Fitting an antibody to an acidic surface of a MarR family regulator

A surface that mixes carboxylates with nonpolar side chains poses a chemical problem: a binder must cover the nonpolar groups without leaving the charges stripped of water and unpaired. Such a site, formed mostly by helices, was the target here, on a MarR family winged helix-turn-helix transcriptional regulator from Acetoanaerobium. All structures and binding effects described below came from computation rather than experiment.

The target sequence was: MTENAIKQISEAFGKRLKDTGVTRIQWIAMFYINKHEMISPRELSKIMNVQDSSATRLIERMEKEDLIEKIPSEKDKRVTFVKLTSKGNSLFKTLIPYGDEFNNELIEGIDEEELEVFERVLQKMIENISKKG

The starting antibody Fv was: VH: DVQLQESGPSLVKPSQTLSLTCSVTGDYFSINPGSWIRKFPGNRLEYMGYVDSEGNADYNPSLKSRISITRDTSKNQYYLDLNSVTTEDTATYYCANRALDYWGQGTLVTVSA VL: DIVLTQSPATLSVTPGNSVSLSCRASQSIRRKLHWYQQKSHESPRLLIKFAKYLDSGIPSRFSGSGSGTDFTLSINSVETEDFGMYFCQQSYSDPKTFGGGTKLEIK

The two are predicted to dock like this:
Amino acid sequence: MTENAIKQISEAFGKRLKDTGVTRIQWIAMFYINKHEMISPRELSKIMNVQDSSATRLIERMEKEDLIEKIPSEKDKRVTFVKLTSKGNSLFKTLIPYGDEFNNELIEGIDEEELEVFERVLQKMIENISKKG
Amino acid sequence: DVQLQESGPSLVKPSQTLSLTCSVTGDYFSINPGSWIRKFPGNRLEYMGYVDSEGNADYNPSLKSRISITRDTSKNQYYLDLNSVTTEDTATYYCANRALDYWGQGTLVTVSA
Amino acid sequence: DIVLTQSPATLSVTPGNSVSLSCRASQSIRRKLHWYQQKSHESPRLLIKFAKYLDSGIPSRFSGSGSGTDFTLSINSVETEDFGMYFCQQSYSDPKTFGGGTKLEIK
């Protein structure tokens, strides 16, 4: 039930993005890169809950399209960060309304009290499985 | 630094095919081009359709039997063909990206004998 | 097709005054309503996406509101550069459609 619902929501967001030319996964990556200003590929994969190899391929594609750039760490040259380029930032600004409007659509007709209960239930479910490992 | 530019004839005779080109300069991929819109005398706008990056097109049903939108990615261009035109097809034609946030300058096409 | 009806057809205003332009949809389009400005001899310019989100570089005197079938574009303290045509456009159902426009002109 929950897994199928999450899949349907993800597919619906992808459809709302069809006119933009970006995929759902690209939108999410740009969101997190923008939010953190700079982020390592490993941390990005963790936040996005994808495998490191999937994040690497996504980053390479986005770099090829000049949406992100790699910046070596001054402290440790083995560590690389990714940051949105000027082009990437400009593109993402046009994409922000799509995320905001989708979220508004998703929660339409749901009272704040119901959303608060839903959030608490999810949090409790997460706590339950964390202790039964 | 992305620009869209329409080009083609300004005068077309009835029953002929209207053919226009949209040339995209700058970052073709980032704007997701492929849409055509026209503006009739009297300020009525009509969305005509689009072509996507894979070459799949979707058309306004009112034009479906007469319209073709195609692309040539190697030239950063896409094209409008409108068959069997009449004087009612006289309009300013615009190309735009699919989200309709970037528009060309428009080109007036007059259909007249 | 979803019909968008804009009113008034023409709106005369003295610079410095505020105005509101109406767009009404023939069925609910939720918030998938966008506003454009078109000045003489220019292409349309996006002002507002999804009823209320101001596009980058658009002055804050522009604002949008509405949901469902009734939408409003508001301009606080109209400036001389604001005169021209205003169109609404829906992306809820294919084909995309536009309103008939409102001409904003100097009084």

Antibody residues are marked HC for the heavy chain and LC for the light chain, and numbering is sequential along each chain. In the starting model, LC CDR1 offered positive charges to target E101, E105 and E108, LC CDR2 lay across target P97, and HC R98 and LC K96 paired with target D19. Each round was made on, and compared with, the best design so far, called the template.

In round 1, LC K52->Q/K96->W was predicted to improve binding. LC position 52 only grazed target N104, whether as lysine or glutamine. LC position 96, in CDR3, exchanged a salt bridge with target D19 for packing of the indole against that residue. Elsewhere, HC Y102 came to rest on target T94 and LC R31 gained a salt bridge to target E108, although HC R98 and HC A99 lost hydrogen bonds to the target backbone and LC R30 approached the like charge of target R16. The bulky ring may have reseated the Fv, but this round could not divide the credit. Both replacements entered the template.

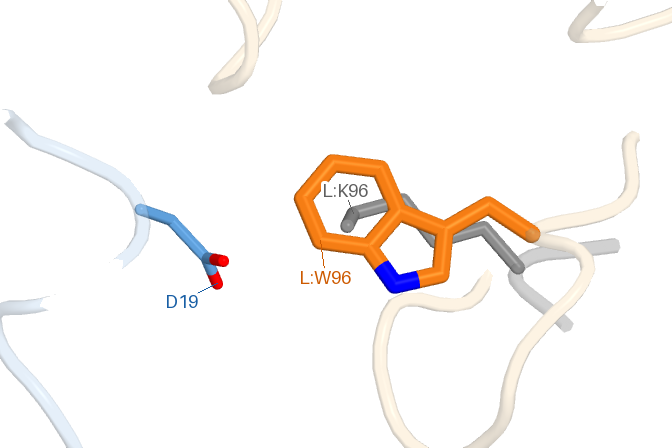
LC K96->W is shown beside target D19, with the old side chain gray, the new one orange and the target blue. In every panel, a dashed line is a polar contact in that particular model; some don't hold up in repeat predictions, and the text doesn't count them.

In round 2, LC K49->Y was predicted to be highly deleterious and was dropped. This framework lysine had lain against target P97 and Y98, whereas the variant could not be placed reliably on the target. A rigid ring may have fitted poorly where a slender, flexible chain had been, though there were no new contacts to inspect.

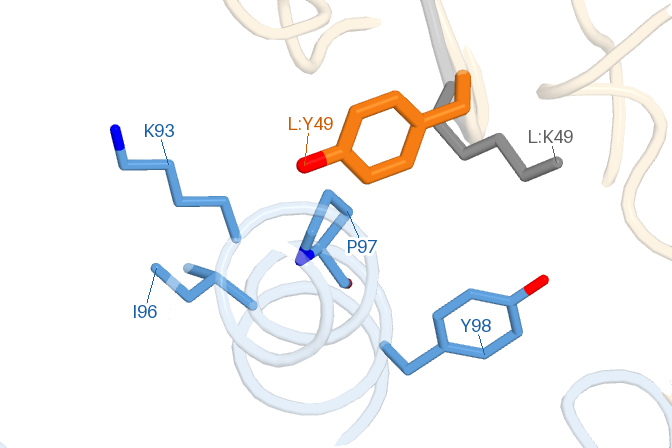
LC K49->Y is overlaid on the template's pose near target K93, I96, P97 and Y98.

Round 3 introduced LC F50->L, which was predicted to impair binding severely. The phenyl ring in CDR2 had covered target P97, Y98 and E101, and with leucine no dependable binding mode emerged. Both side chains are hydrophobic, so the patch probably required the breadth and flatness of an aromatic ring, a common partner for proline. The template kept LC F50.

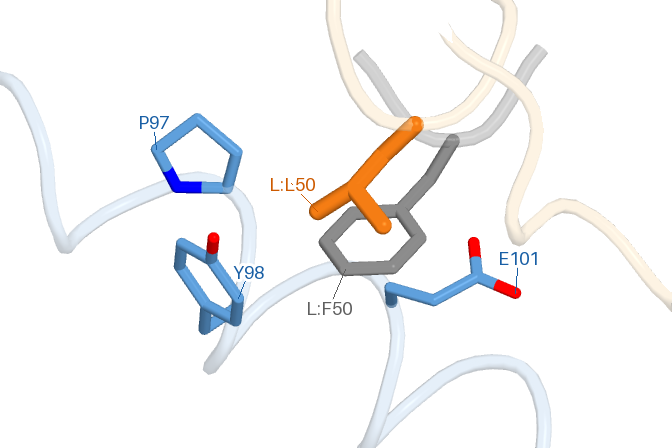
LC F50->L is shown with target P97, Y98 and E101.

The replacement in round 4, LC R31->N, was predicted to be very damaging. The arginine had packed against target E101 and formed salt bridges with target E101 and E108. Asparagine is short and neutral, and presumably supplied neither the reach nor the charge, but the variant's position on the target was too uncertain to confirm this. The arginine stayed.

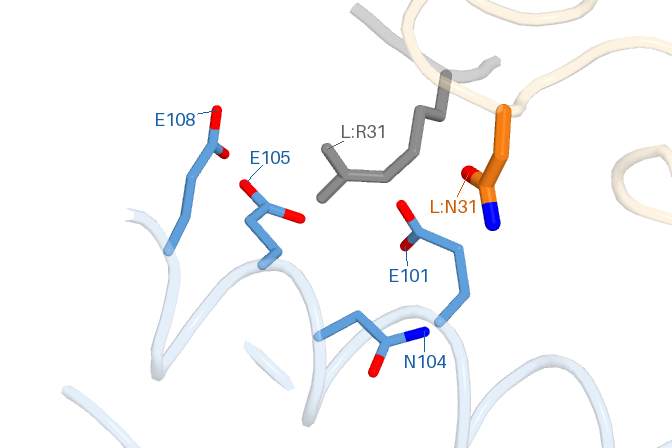
LC R31->N appears among target E101, N104, E105 and E108.

With HC N32->L in round 5, the modelled interface improved. The asparagine in CDR1 had only brushed target T20 and G21, and the leucine made similarly faint contact with target T20 and L91. A nonpolar side chain may have suited the neighborhood of a target leucine, but such light contacts did not fully explain the gain. The replacement was carried forward.

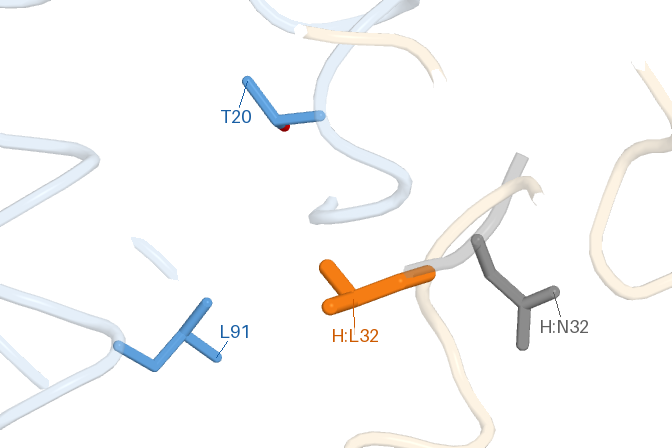
HC N32->L is shown near target T20 and L91.

In round 6, HC A99->T was predicted to be beneficial. The alanine in CDR3 had scarcely reached target D19 and Y98, whereas threonine packed against both and against target T20. Its small, branched side chain appeared to fill space that a methyl group had left open. LC K32 also ceased to lie close to target R16, which may have eased repulsion. This variant became the template.

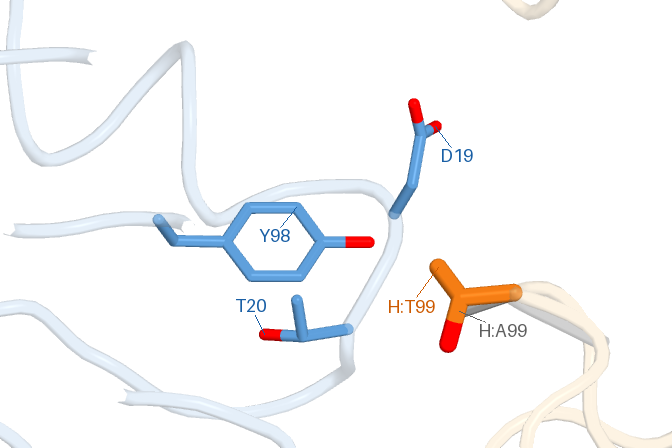
HC A99->T is shown with target D19, T20 and Y98.

Round 7 combined HC S30->D/LC R31->Q, and the modelled interface deteriorated. HC position 30 had no lasting contact with the target before or after. LC Q31 still packed against target E101 and formed a hydrogen bond to target N104, but the salt bridges to target E101 and E108 were gone. The lost charge was the likelier cause, although an effect of the added aspartate could not be excluded. Neither replacement was kept.

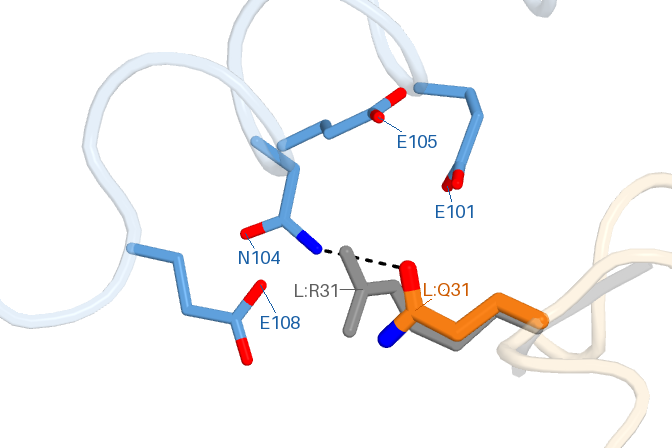
LC R31->Q is drawn with target E101, N104, E105 and E108.

LC R30->S, in round 8, was predicted to be roughly neutral. The arginine had formed salt bridges with target E105 and E108, while serine made no persistent contact. Ion pairs can contribute little when their attraction only repays the cost of shedding water and immobilizing a long side chain, and that may have applied here. The template was left unchanged.

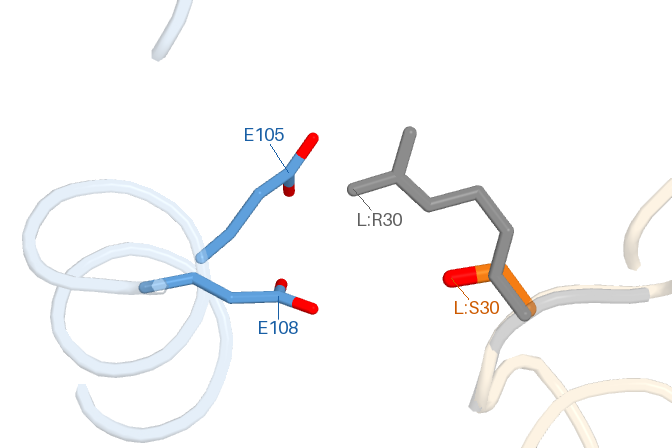
LC R30->S is shown beside target E105 and E108.

In round 9, HC F29->Q/LC Y53->K was predicted to be strongly deleterious. HC F29 had rested against target L67, K87 and L91. LC Y53 had lain over target P97, D100 and E101, with a hydrogen bond to the backbone of target D100. With flexible polar chains in place of these rings, no trustworthy complex was obtained. Lost packing was a plausible reason, but the round could not assign it to either position, and the pair was discarded.

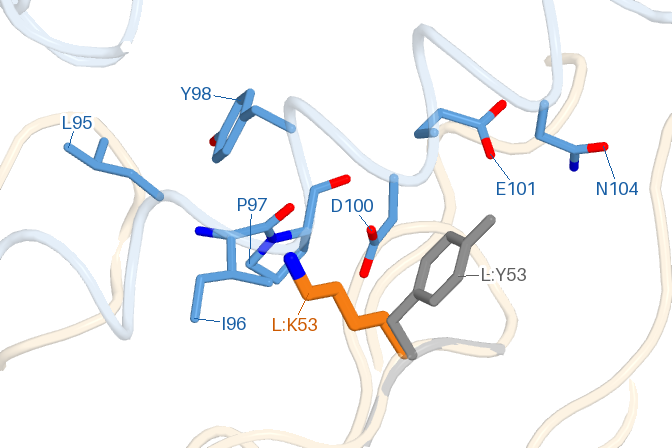
LC Y53->K is overlaid on the template's pose among target residues including P97, D100, E101 and N104.

With LC K49->L/Q52->L in round 10, the modelled interface deteriorated sharply. In the current template, LC K49 packed against target P97 and hydrogen bonded to target Y98; leucine touched both but could not form that bond. LC L52 lost the glancing contact with target N104. Nearby, LC R31 lost its salt bridge to target E108, LC Y53 switched its hydrogen bond from the target D100 backbone to target N104, and LC K32 again approached target R16. Together with round 2, this suggested a specific need for the lysine, although LC L52 may have shared the blame. The template stood.

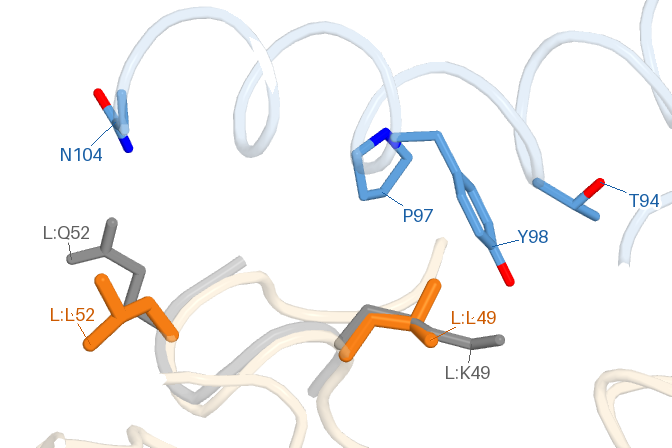
LC K49->L/Q52->L is shown with target T94, P97, Y98 and N104.

Round 11 made LC Y53->K alone, which was predicted to impair binding greatly. Lysine formed a salt bridge with target D100, but the tyrosine's packing and backbone hydrogen bond disappeared, the Fv shifted, and LC R31 lost its pairing with target E108. A complementary charge evidently did not compensate for a well-seated ring. This replacement could have sufficed to explain round 9, leaving the importance of HC F29 unresolved. The tyrosine was retained.

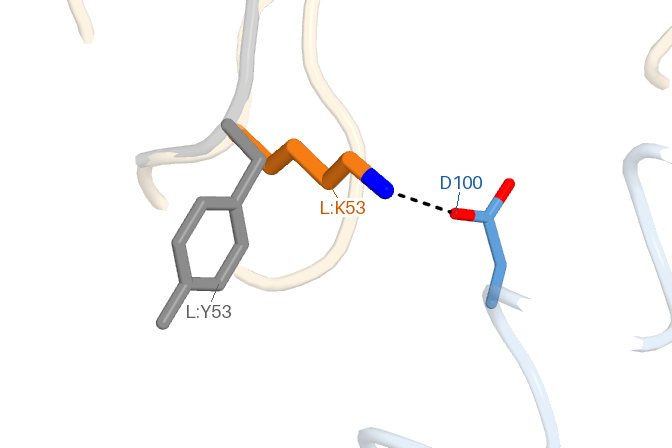
LC Y53->K is shown beside target D100, with the template overlaid on the variant's pose.

In round 12, LC R31->Y was predicted to be damaging and was not adopted. Tyrosine preserved the packing against target E101 but formed no salt bridges, and LC K32 moved near target R16. Asparagine, glutamine and tyrosine differ in size yet all lack a charge, so their shared decline pointed to a role for the arginine's positive charge.

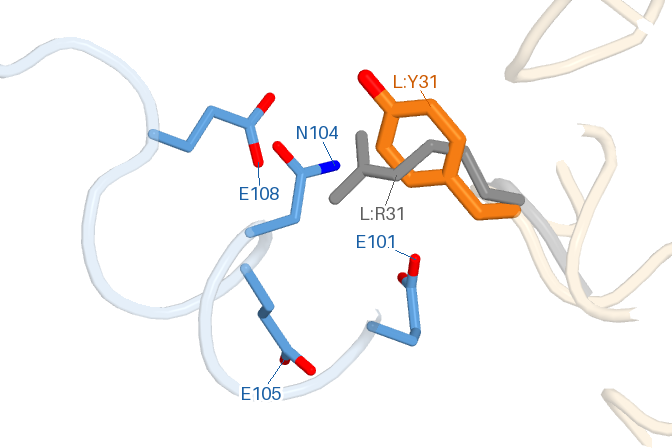
LC R31->Y appears with target E101, N104, E105 and E108.

Round 13 made the reversion LC W96->K, which was predicted to be severely deleterious. The indole had packed against target D19, and without it the binding mode became uncertain, even though lysine had formed a salt bridge there in the starting design. This isolated the value of tryptophan in the current template and suggested that shape mattered more than charge at this position. LC W96 remained.

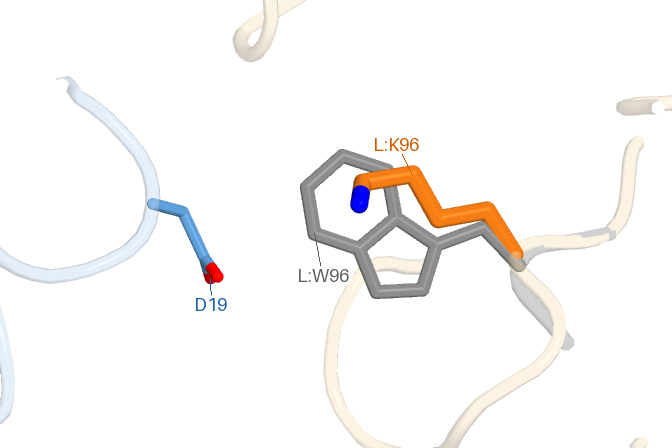
LC W96->K is overlaid on the template's pose next to target D19.

In round 14, HC T99->Y/LC Y53->N was predicted to impair binding markedly. The threonine had fitted against target D19, T20 and Y98, and LC Y53 had covered target P97, D100 and E101. The variant found no convincing placement. A tyrosine may have crowded the first site, and asparagine may have left the second uncovered, but these effects were not separated. Both replacements were rejected.

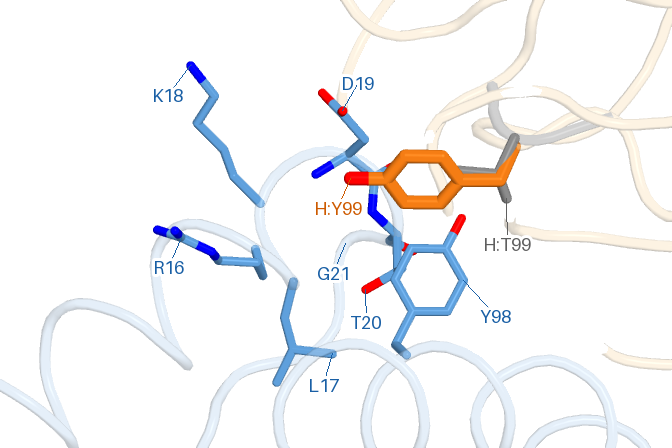
HC T99->Y is overlaid on the template's pose near target R16 through G21 and Y98.

The best design overall was therefore the template from round 6, carrying HC N32->L/A99->T and LC K52->Q/K96->W. It was predicted to bind far better than the starting design, and its interface was modelled with confidence.

Its sequence was: VH: DVQLQESGPSLVKPSQTLSLTCSVTGDYFSILPGSWIRKFPGNRLEYMGYVDSEGNADYNPSLKSRISITRDTSKNQYYLDLNSVTTEDTATYYCANRTLDYWGQGTLVTVSA VL: DIVLTQSPATLSVTPGNSVSLSCRASQSIRRKLHWYQQKSHESPRLLIKFAQYLDSGIPSRFSGSGSGTDFTLSINSVETEDFGMYFCQQSYSDPWTFGGGTKLEIK

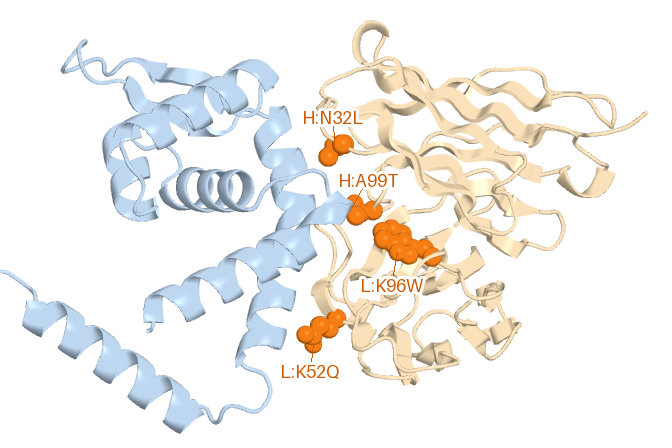
The whole final complex is shown with the target pale blue, the antibody pale orange and the side chains that differ from the start as orange spheres.

Taken together, the predictions favored aromatic rings at LC 50 and LC 53 over target P97 and its neighbors, flanked by lysine at LC 49 near target Y98 and arginine at LC 31 reaching target E101 and E108. Around target D19, where HC R98 already supplied a counter-charge, they favored tryptophan at LC 96 and a compact threonine at HC 99, with leucine at HC 32 on the fringe. LC 30 tolerated the loss of its charge. The changes to avoid were removing the LC CDR2 rings, neutralizing LC 31, treating the framework lysine as dispensable, and exchanging a well-packed aromatic residue for lysine merely because a target carboxylate lay nearby.